The target was a YwbE family protein, possibly a single domain of it. Its binding site spanned several strands and neighboring loops, mixing lysines and arginines with nonpolar side chains. The binder was an antibody Fv. All structures and outcomes described here were model predictions, and none was tested by experiment.

Target sequence: MSLSRDGTRREDIQPGAHVLIVLKKDQRTGKTTEGFVKDILTRSPRHSRGIKVRLTTMAVGRVQKILPSHPGGSPKAPQPDRGQDST

Starting Fv: VH: QVQLVQSGAEVKKPGASVKVSCKGSGYTFTDYFMHWVRQAPGQRLEWIGEIDPEDDFIKYNQKFKGRVTLTVDISASTAYMELSSLRSEDTAVYYCARNDSLPDGIVLLIWGQGTLVTVSS VL: DVVMTQSPLSLPVTPGEPASISCRSSQSLLPSNGNNYLNWYLQKPGQSPQLLIYGASTRESGVPDRFSGSGSGTDFTLKISRVEAEDVGVYYCMQSSQLPFTFGQGTKVEIK

Co-folded model of the target and the binder:
């Protein structure tokens, strides 16, 4: 079976995976956050909007893309942009 | 406006259980983790656990494992924390707090008003 | 668990004077790729905690600019440039780098 890179299948994602996620606050814009998976939060084998994960930074969102592995370390995360929940 | 409103104060005997509710309003309840934190008189704040209403993910502080149960009722936009086998040292104010996720972290921004649970013989 | 240690635990101040609160963590809160996972809360008398500072140095919306946070790694400081009467309460640092989240002992700020 070929691996899917769109992050909709739980079996394609393991702790340590390098991913792009979308945070809940970014769903309208589609802005992604890059990081490494710490926990896999979706129990279902599939989710059409992406498997929900927690990154090593503790950020939570749904995987949009699984990036290729590369040796040598984690990329730098962006500075926090604390969106206010003003609703 | 975003609010978390908790149930009222409780007085319990040792060995009993208590269930504290936390009703969220002004936001989509399933979009955010709910955390529980307590504060015994004169003591520091202590994290109890977290629950994701959307995916039924739960994590407990190991200090409470086996005695605490976190649940949600999505239709009522309400989170619950139940603590069993109560002891006098469980006397505390119990808070719910909503998790806001950031690109590289989280914060506990919105807090409930707290629920005093008193355990005395 | 990450141990958070605050000093001082009690801080009587004269209105208009500065105040400084120290927080030390037993492990670095600076990830290789970002900001420190250190938050500051104020619990005013009879109230629930309110967020003042996140990421060690970023003020939450609506927090007066007399509050500032600094530090990195294991050593952090909250400063109030001029203490006002409404600033009384207990200040807590909290680490959010790993579960369980852990808090400092608190620093009680009061007017002398």
């Amino acid at each position: 079976m070929s691996l899917s890179r769109d992050g909709t299948r739980r079996e394609d994602i393991q702790p340590g995976a390098h991913v792009l996620i979308v945070l809940k606050k970014d769903q309208r814009t589609g802005k992604t956050t890059e990081g490494f998976v710490k926990d896999i939060l979706t129990r279902s084998p599939r989710h059409s909007r992406g498997i929900k994960v927690r990154l090593t930074t503790m950020a939570v969102g749904r995987v949009q893309k699984i990036l290729p592995s590369h040796p040598g370390g984690s990329p730098k995360a962006p500075q926090p942009d604390r969106g206010q929940d003003s609703t | 406006q975003v609010q978390l409103v908790q149930s009222g104060a409780e007085v319990k005997k040792p060995g009993a259980s208590v269930k504290v509710s936390c009703k969220g309003s002004g936001y989509t309840f399933t979009d955010y983790f709910m955390h529980w934190v307590r504060q015994a008189p004169g003591q520091r704040l202590e994290w109890i656990g977290e629950i994701d209403p959307e995916d039924d993910f739960i994590k407990y502080n190991q200090k409470f494992k086996g005695r605490v149960t976190l649940t949600v009722d999505i239709s009522a936009s309400t989170a619950y924390m139940e603590l069993s086998s109560l002891r006098s040292e469980d006397t505390a104010v119990y808070y719910c707090a909503r998790n806001d996720s950031l690109p590289d972290g989280i914060v506990l921004l919105i807090w409930g008003q707290g629920t005093l649970v008193t355990v005395s013989s | 668990d990450v141990v958070m240690t605050q000093s001082p635990l009690s801080l009587p101040v004269t209105p208009g004077e500065p105040a400084s609160i120290s927080c030390r963590s037993s492990q670095s809160l600076l990830p290789s790729n970002g900001n420190n996972y250190l938050n500051w809360y104020l619990q005013k008398p009879g109230q629930s905690p309110q967020l003042l500072i996140y990421g060690a140095s970023t003020r939450e919306s609506g927090v007066p600019d007399r509050f500032s946070g600094s530090g990195s790694g294991t050593d952090f400081t909250l400063k109030i440039s001029r203490v006002e009467a409404e600033d009384v309460g207990v200040y807590y640092c909290m680490q959010s780098s790993q579960l369980p989240f852990t808090f400092g002992q608190g620093t009680k700020v009061e007017i002398k």

Numbering is sequential along each chain. Antibody residues carry VH or VL, and unprefixed residues belong to the target. Each step mutated the incumbent, the best design so far, and was compared with it.

## Step 1: VH D104E and VL Y54A

VH D104, in CDR-H3, grazed T57, while framework residue VL Y54 had no consistent partner. The paired mutations were disfavored by the calculation, and the starting design stayed. No reliable binding pose emerged, and the sparse original contacts did not explain the loss.

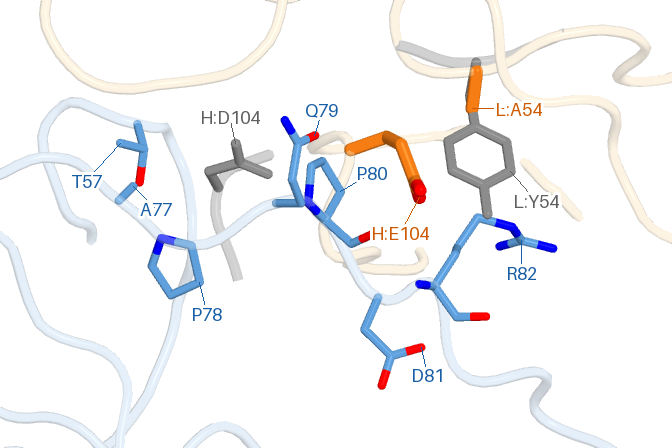
VH D104E and VL Y54A are overlaid near T57 and A77 to R82, with old side chains gray, new ones orange and target residues blue. These views use one predicted model apiece and draw its polar contacts as dashes; the text goes by what most predictions agree on, which may be fewer bonds.

## Step 2: VH Y32H and VL S97L

VH Y32, in CDR-H1, made no lasting contact, and VL S97, in CDR-L3, brushed K38 and M58. The variant was a better predicted binder and became the incumbent.

VH H32 remained unengaged, and VL L97 added only a glancing contact with T56. However, the pose shifted: VH E54 gained a salt bridge to K24, and VL N33 settled against T57. The benefit may therefore have been indirect.

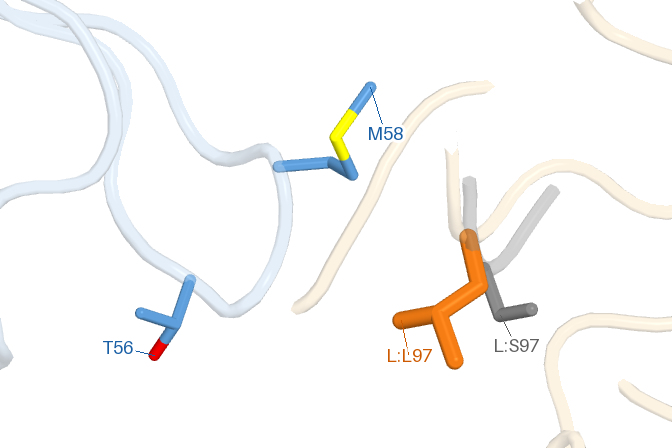
VL S97L is shown with T56 and M58.

## Step 3: VH S101W and VL L99W

Tryptophans replaced VH S101 in CDR-H3, which lightly touched V60, and VL L99 in CDR-L3, which rested against M58. A large predicted loss followed, and both were dropped. The variant could not be placed with confidence; one or both indole rings may have been too bulky.

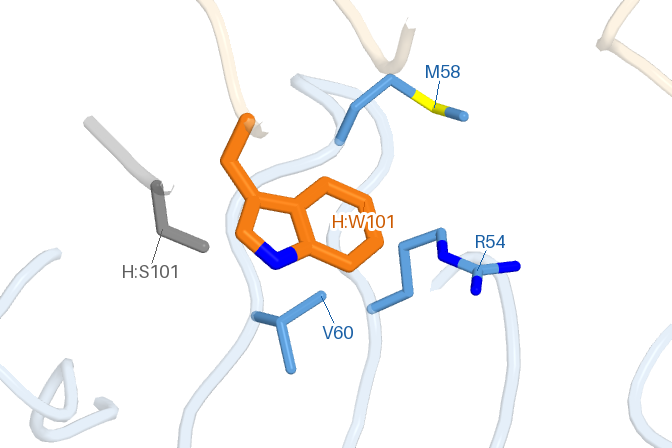
VH S101W is shown with R54, M58 and V60.

## Step 4: VH L102V and VL S96Y

VH L102, in CDR-H3, skimmed L23 and A59, and VL S96, in CDR-L3, just reached M58. This pair was far inferior by the score and was discarded. No dependable pose was obtained. Tyrosine might have crowded M58, or valine might have reshaped its loop.

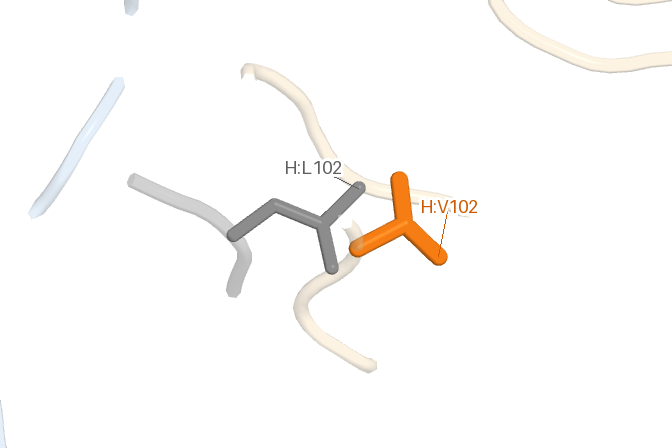
VH L102V is overlaid on the earlier pose, with no target residue near enough to draw.

## Step 5: VL Y37F and VL L97S

VL Y37, in CDR-L1, lay against T57 and hydrogen-bonded to its backbone, while VL L97 grazed K38, T56 and M58. Predicted affinity was lower after the mutations, so the incumbent stood.

VL F37 kept the packing but lacked the hydroxyl for the hydrogen bond, and VL N33 left T57. The restored VL S97 formed a backbone hydrogen bond to K38, which apparently did not compensate.

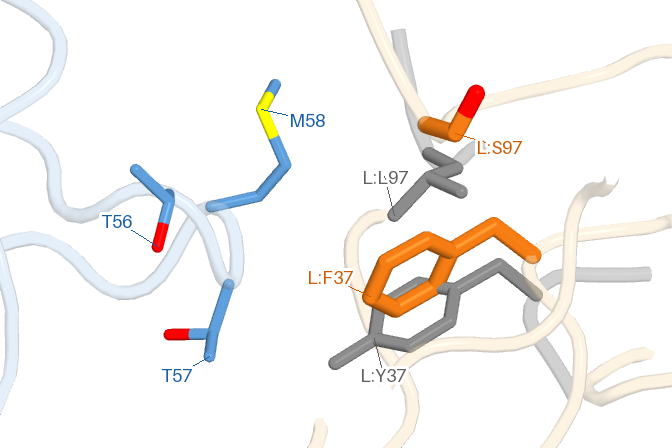
VL Y37F and VL L97S appear beside T56, T57 and M58.

## Step 6: VH D55Y and VL P31Q

VH D55, in CDR-H2, hydrogen-bonded to T42 and formed salt bridges with K52 and R62. VL P31, in CDR-L1, had no regular partner. The calculation favored the pair, and both mutations were carried forward.

VH Y55 packed against L41, T42 and K52, hydrogen-bonding to T42 and, through its backbone, to R43. VL Q31 made no stable contact. In the shifted pose, VH F33 met R54, VH F57 met D39 and VH S101 met A59. Broader packing plausibly outweighed the losses, which included the aspartate's salt bridges, the VH E54 and VL N33 contacts from step 2, and the VL Y37 hydrogen bond.

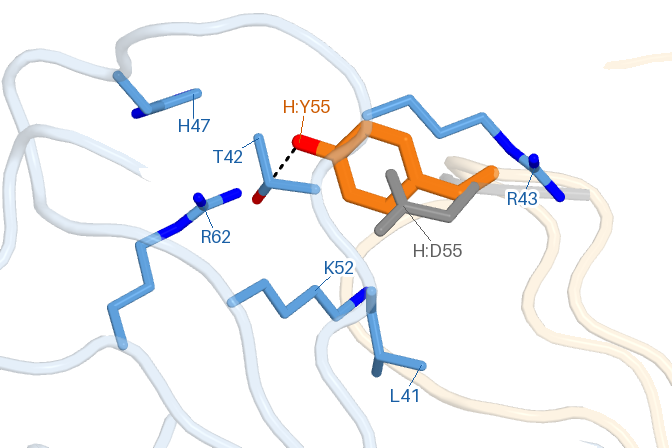
VH D55Y is overlaid near L41, T42, R43, K52 and R62.

## Step 7: VH S101T and VL N35K

VH S101 now sat against A59 and hydrogen-bonded to the V60 backbone, whereas VL N35, in CDR-L1, was unengaged. The variant was a much poorer predicted binder and was set aside.

VH T101 touched A59 and V60 without the hydrogen bond, the pose moved, and VH F33 left R54. Threonine's extra methyl may have misdirected its hydroxyl. VL K35 found no partner, though its charge could have been unwelcome near a basic site.

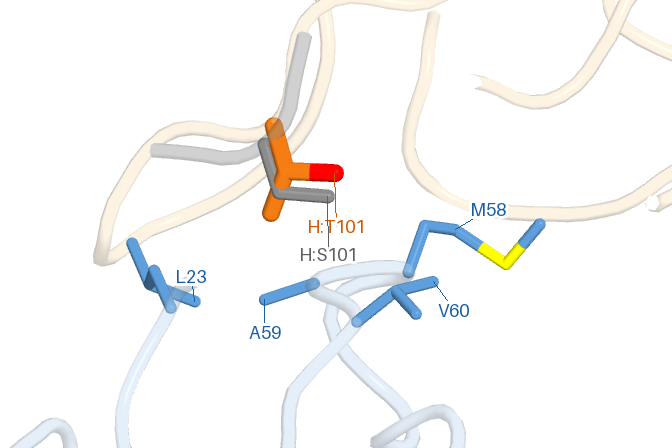
VH S101T is shown with L23, M58, A59 and V60.

## Step 8: VH Y55S and VH S101Q

Serine replaced VH Y55, which engaged L41, T42, R43 and K52, and glutamine replaced VH S101, the partner of A59 and V60. The result was a predicted gain and a new incumbent.

VH S55 retained only the L41 contact, while VH Q101 preserved both the A59 packing and the V60 backbone bond. As the pose shifted, VL Q31 and VL Y37 hydrogen-bonded to the backbones of T56 and T57, respectively. These bonds may have repaid the packing lost by VH F33 at R54, VH L102 at K25 and VH P103 at L23.

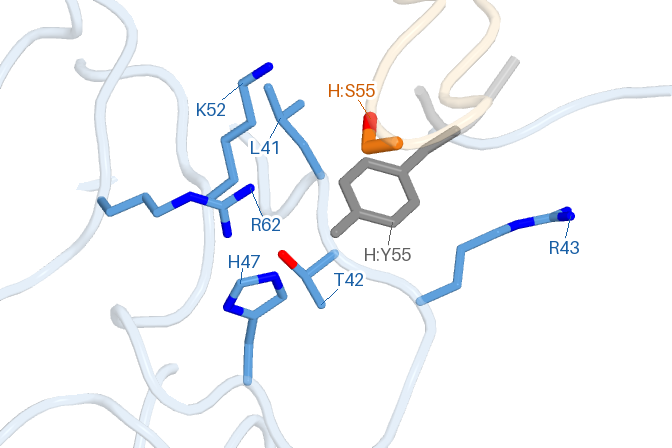
VH Y55S appears with L41, T42, R43, K52 and R62.

## Step 9: VH F57K and VH Q101T

VH F57, in CDR-H2, covered D39 and L41, and VH Q101 held A59 and the V60 backbone. The mutations were strongly disfavored by the calculation and were not kept. The pose was uncertain. A second loss with VH T101 suggested that branching near the backbone fitted badly, although replacing an aromatic ring with lysine could also have mattered.

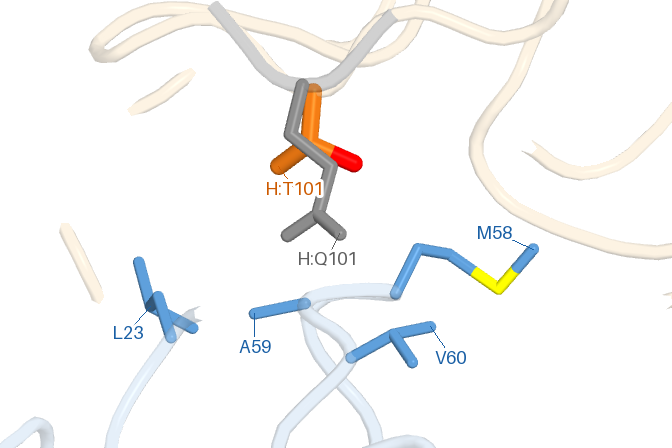
VH Q101T is overlaid near L23, M58, A59 and V60.

## Step 10: VH E50Q and VH I106N

VH E50, in CDR-H2, formed a salt bridge with R54, and VH I106, in CDR-H3, leaned on M58. With amides at both positions, predicted affinity was far lower, and the incumbent remained.

VH Q50 hydrogen-bonded to R54, and VH N106 to the M58 backbone. Each kept its partner, but neutral hydrogen bonds probably could not replace charge pairing and nonpolar burial.

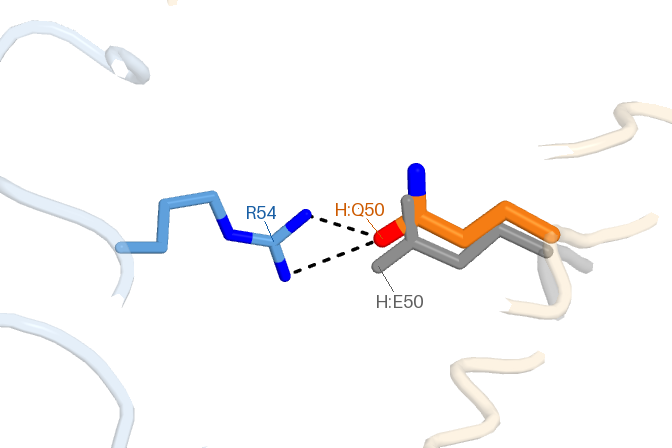
VH E50Q is shown beside R54.

## Step 11: VH I58E and VL Y37F

VH I58, in CDR-H2, brushed Q84, D85 and S86, while VL Y37 packed against T57 and bonded to its backbone. The variant was inferior by the score and went no further.

VH E58 gained a salt bridge to R43, which also bonded to the VH D56 backbone. VL F37 touched T57 and M58 but made no hydrogen bond. Together with step 5, this implicated the tyrosine hydroxyl without isolating it.

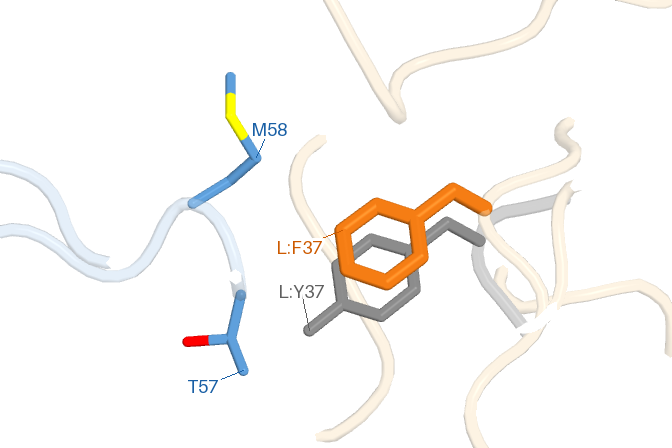
VL Y37F appears with T57 and M58.

## Step 12: VH D52N and VH S55N

Asparagines replaced two CDR-H2 residues: VH D52, salt-bridged to K52, and VH S55, which touched L41. The predicted loss was large, leaving the incumbent unchanged. No trustworthy pose resulted, but neutralizing the partner of K52 was a likely cause.

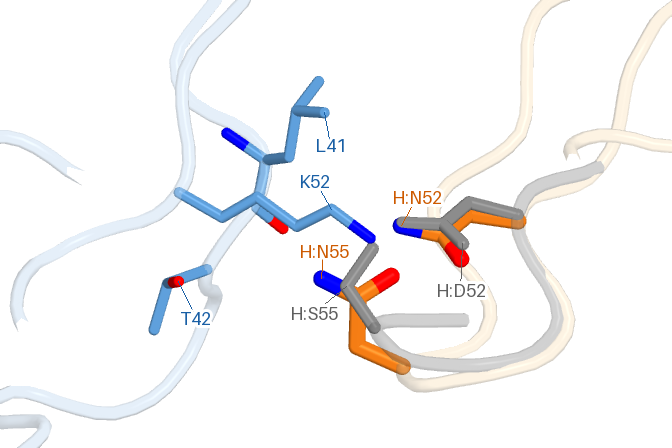
VH D52N and VH S55N are overlaid near L41, T42 and K52.

## Step 13: VH E50Q and VH D52W

VH E50 and VH D52 paired with R54 and K52, respectively. Mutating both gave a far poorer predicted binder, which was dropped. Its contacts could not be assigned reliably; lost charge, perhaps compounded by tryptophan's bulk, offered an explanation.

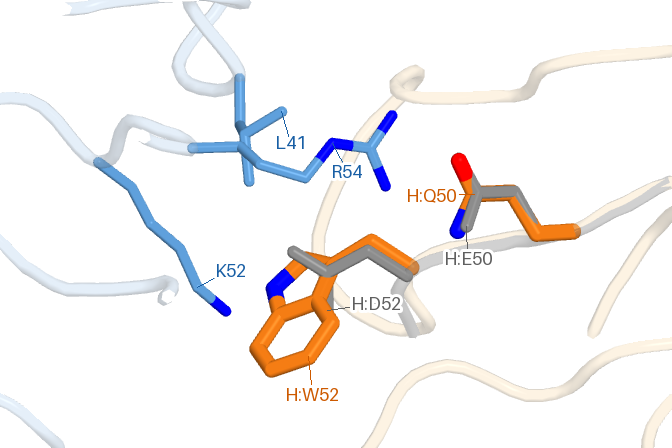
VH E50Q and VH D52W are overlaid near L41, K52 and R54.

## Step 14: VH F57V and VH I58V

Valines replaced VH F57, which lay on D39 and L41, and VH I58, which skimmed Q84 to S86. The calculation disfavored the pair, and neither was retained.

VH V57 reached L41 and R43 but not D39, VH V58 had no persistent contact, and VH S55 left L41. Thinner packing here may have outweighed new contacts from VL Y37 to M58 and from the VL L97 backbone to K38.

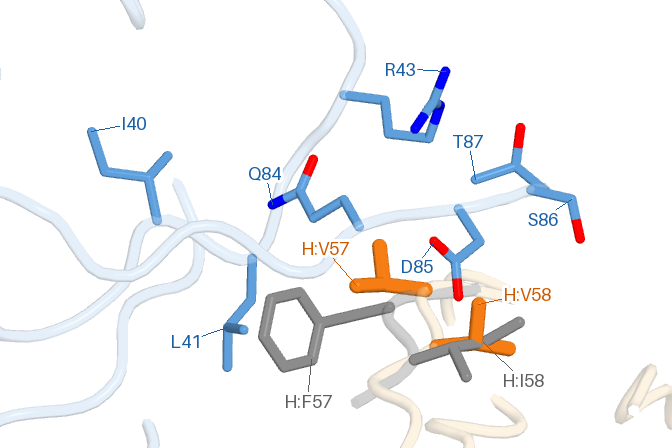
VH F57V and VH I58V appear with I40, L41, R43 and Q84 to T87.

## Step 15: VH E50Y and VH D52Y

The acidic partners of R54 and K52 both became tyrosine. Predicted affinity was much lower, so the incumbent held. With no secure pose the cause remained an inference: two large, neutral rings could supply neither salt bridge.

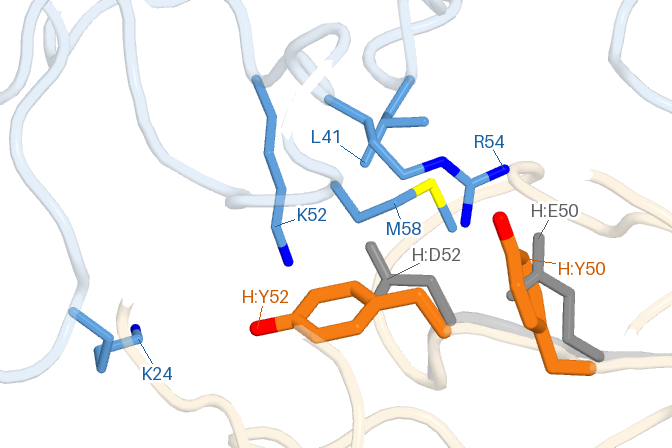
VH E50Y and VH D52Y are overlaid near K24, L41, K52, R54 and M58.

## Step 16: VH D31L and VH D52G

VH D31, in CDR-H1, packed against K24 and formed a salt bridge with it, while VH D52 paired with K52. The mutations brought a large predicted loss and were discarded. The pose was unresolved, but removing two acids facing lysines probably cost electrostatic attraction, and glycine may have loosened CDR-H2.

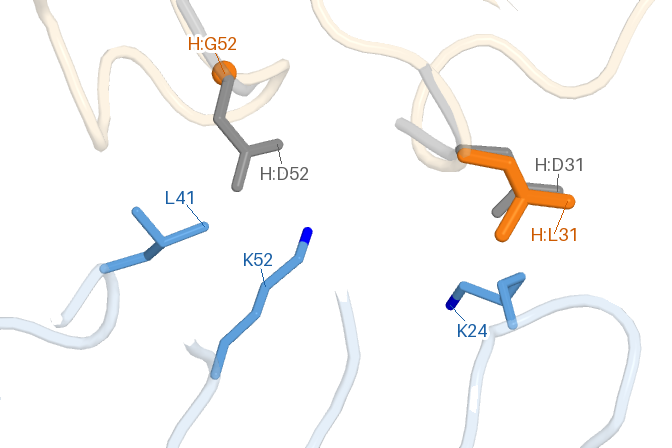
VH D31L and VH D52G are overlaid near K24, L41 and K52.

## The final design

The step 8 variant was best overall, and a far better predicted binder than the start. It carried VH Y32H, VH D55S, VH S101Q, VL P31Q and VL S97L, and its interface was modelled with confidence.

Final Fv: VH: QVQLVQSGAEVKKPGASVKVSCKGSGYTFTDHFMHWVRQAPGQRLEWIGEIDPESDFIKYNQKFKGRVTLTVDISASTAYMELSSLRSEDTAVYYCARNDQLPDGIVLLIWGQGTLVTVSS VL: DVVMTQSPLSLPVTPGEPASISCRSSQSLLQSNGNNYLNWYLQKPGQSPQLLIYGASTRESGVPDRFSGSGSGTDFTLKISRVEAEDVGVYYCMQSLQLPFTFGQGTKVEIK

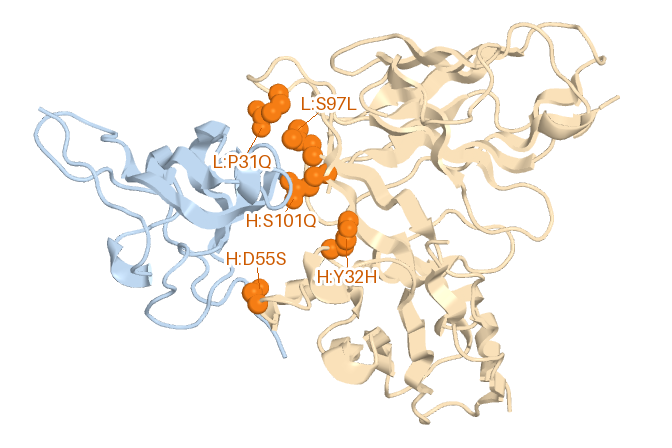
The final complex shows the target in pale blue, the Fv in pale orange and side chains differing from the start as orange spheres.

Because mutations came in pairs, preferences at single positions remained inferences. The predictions favored acids opposite the target's basic residues: VH D31 at K24, VH E50 at R54 and VH D52 at K52, supported by the unmutated VH E54 at K24, K52 and R62. They also favored aromatic cover for L41, from VH F33 and VH F57, and nonpolar packing around M58, from VH I106, VL L99 and VL F101. The target backbone called for hydrogen-bonding side chains: VH Q101 at V60, VL Y37 at T57 and VL Q31 at T56.

The changes to avoid, by these predictions, were neutralizing the acids at VH 31, 50 or 52, placing threonine or tryptophan at VH 101, removing the VH F57 ring or the VL Y37 hydroxyl, and adding bulk or polarity around M58.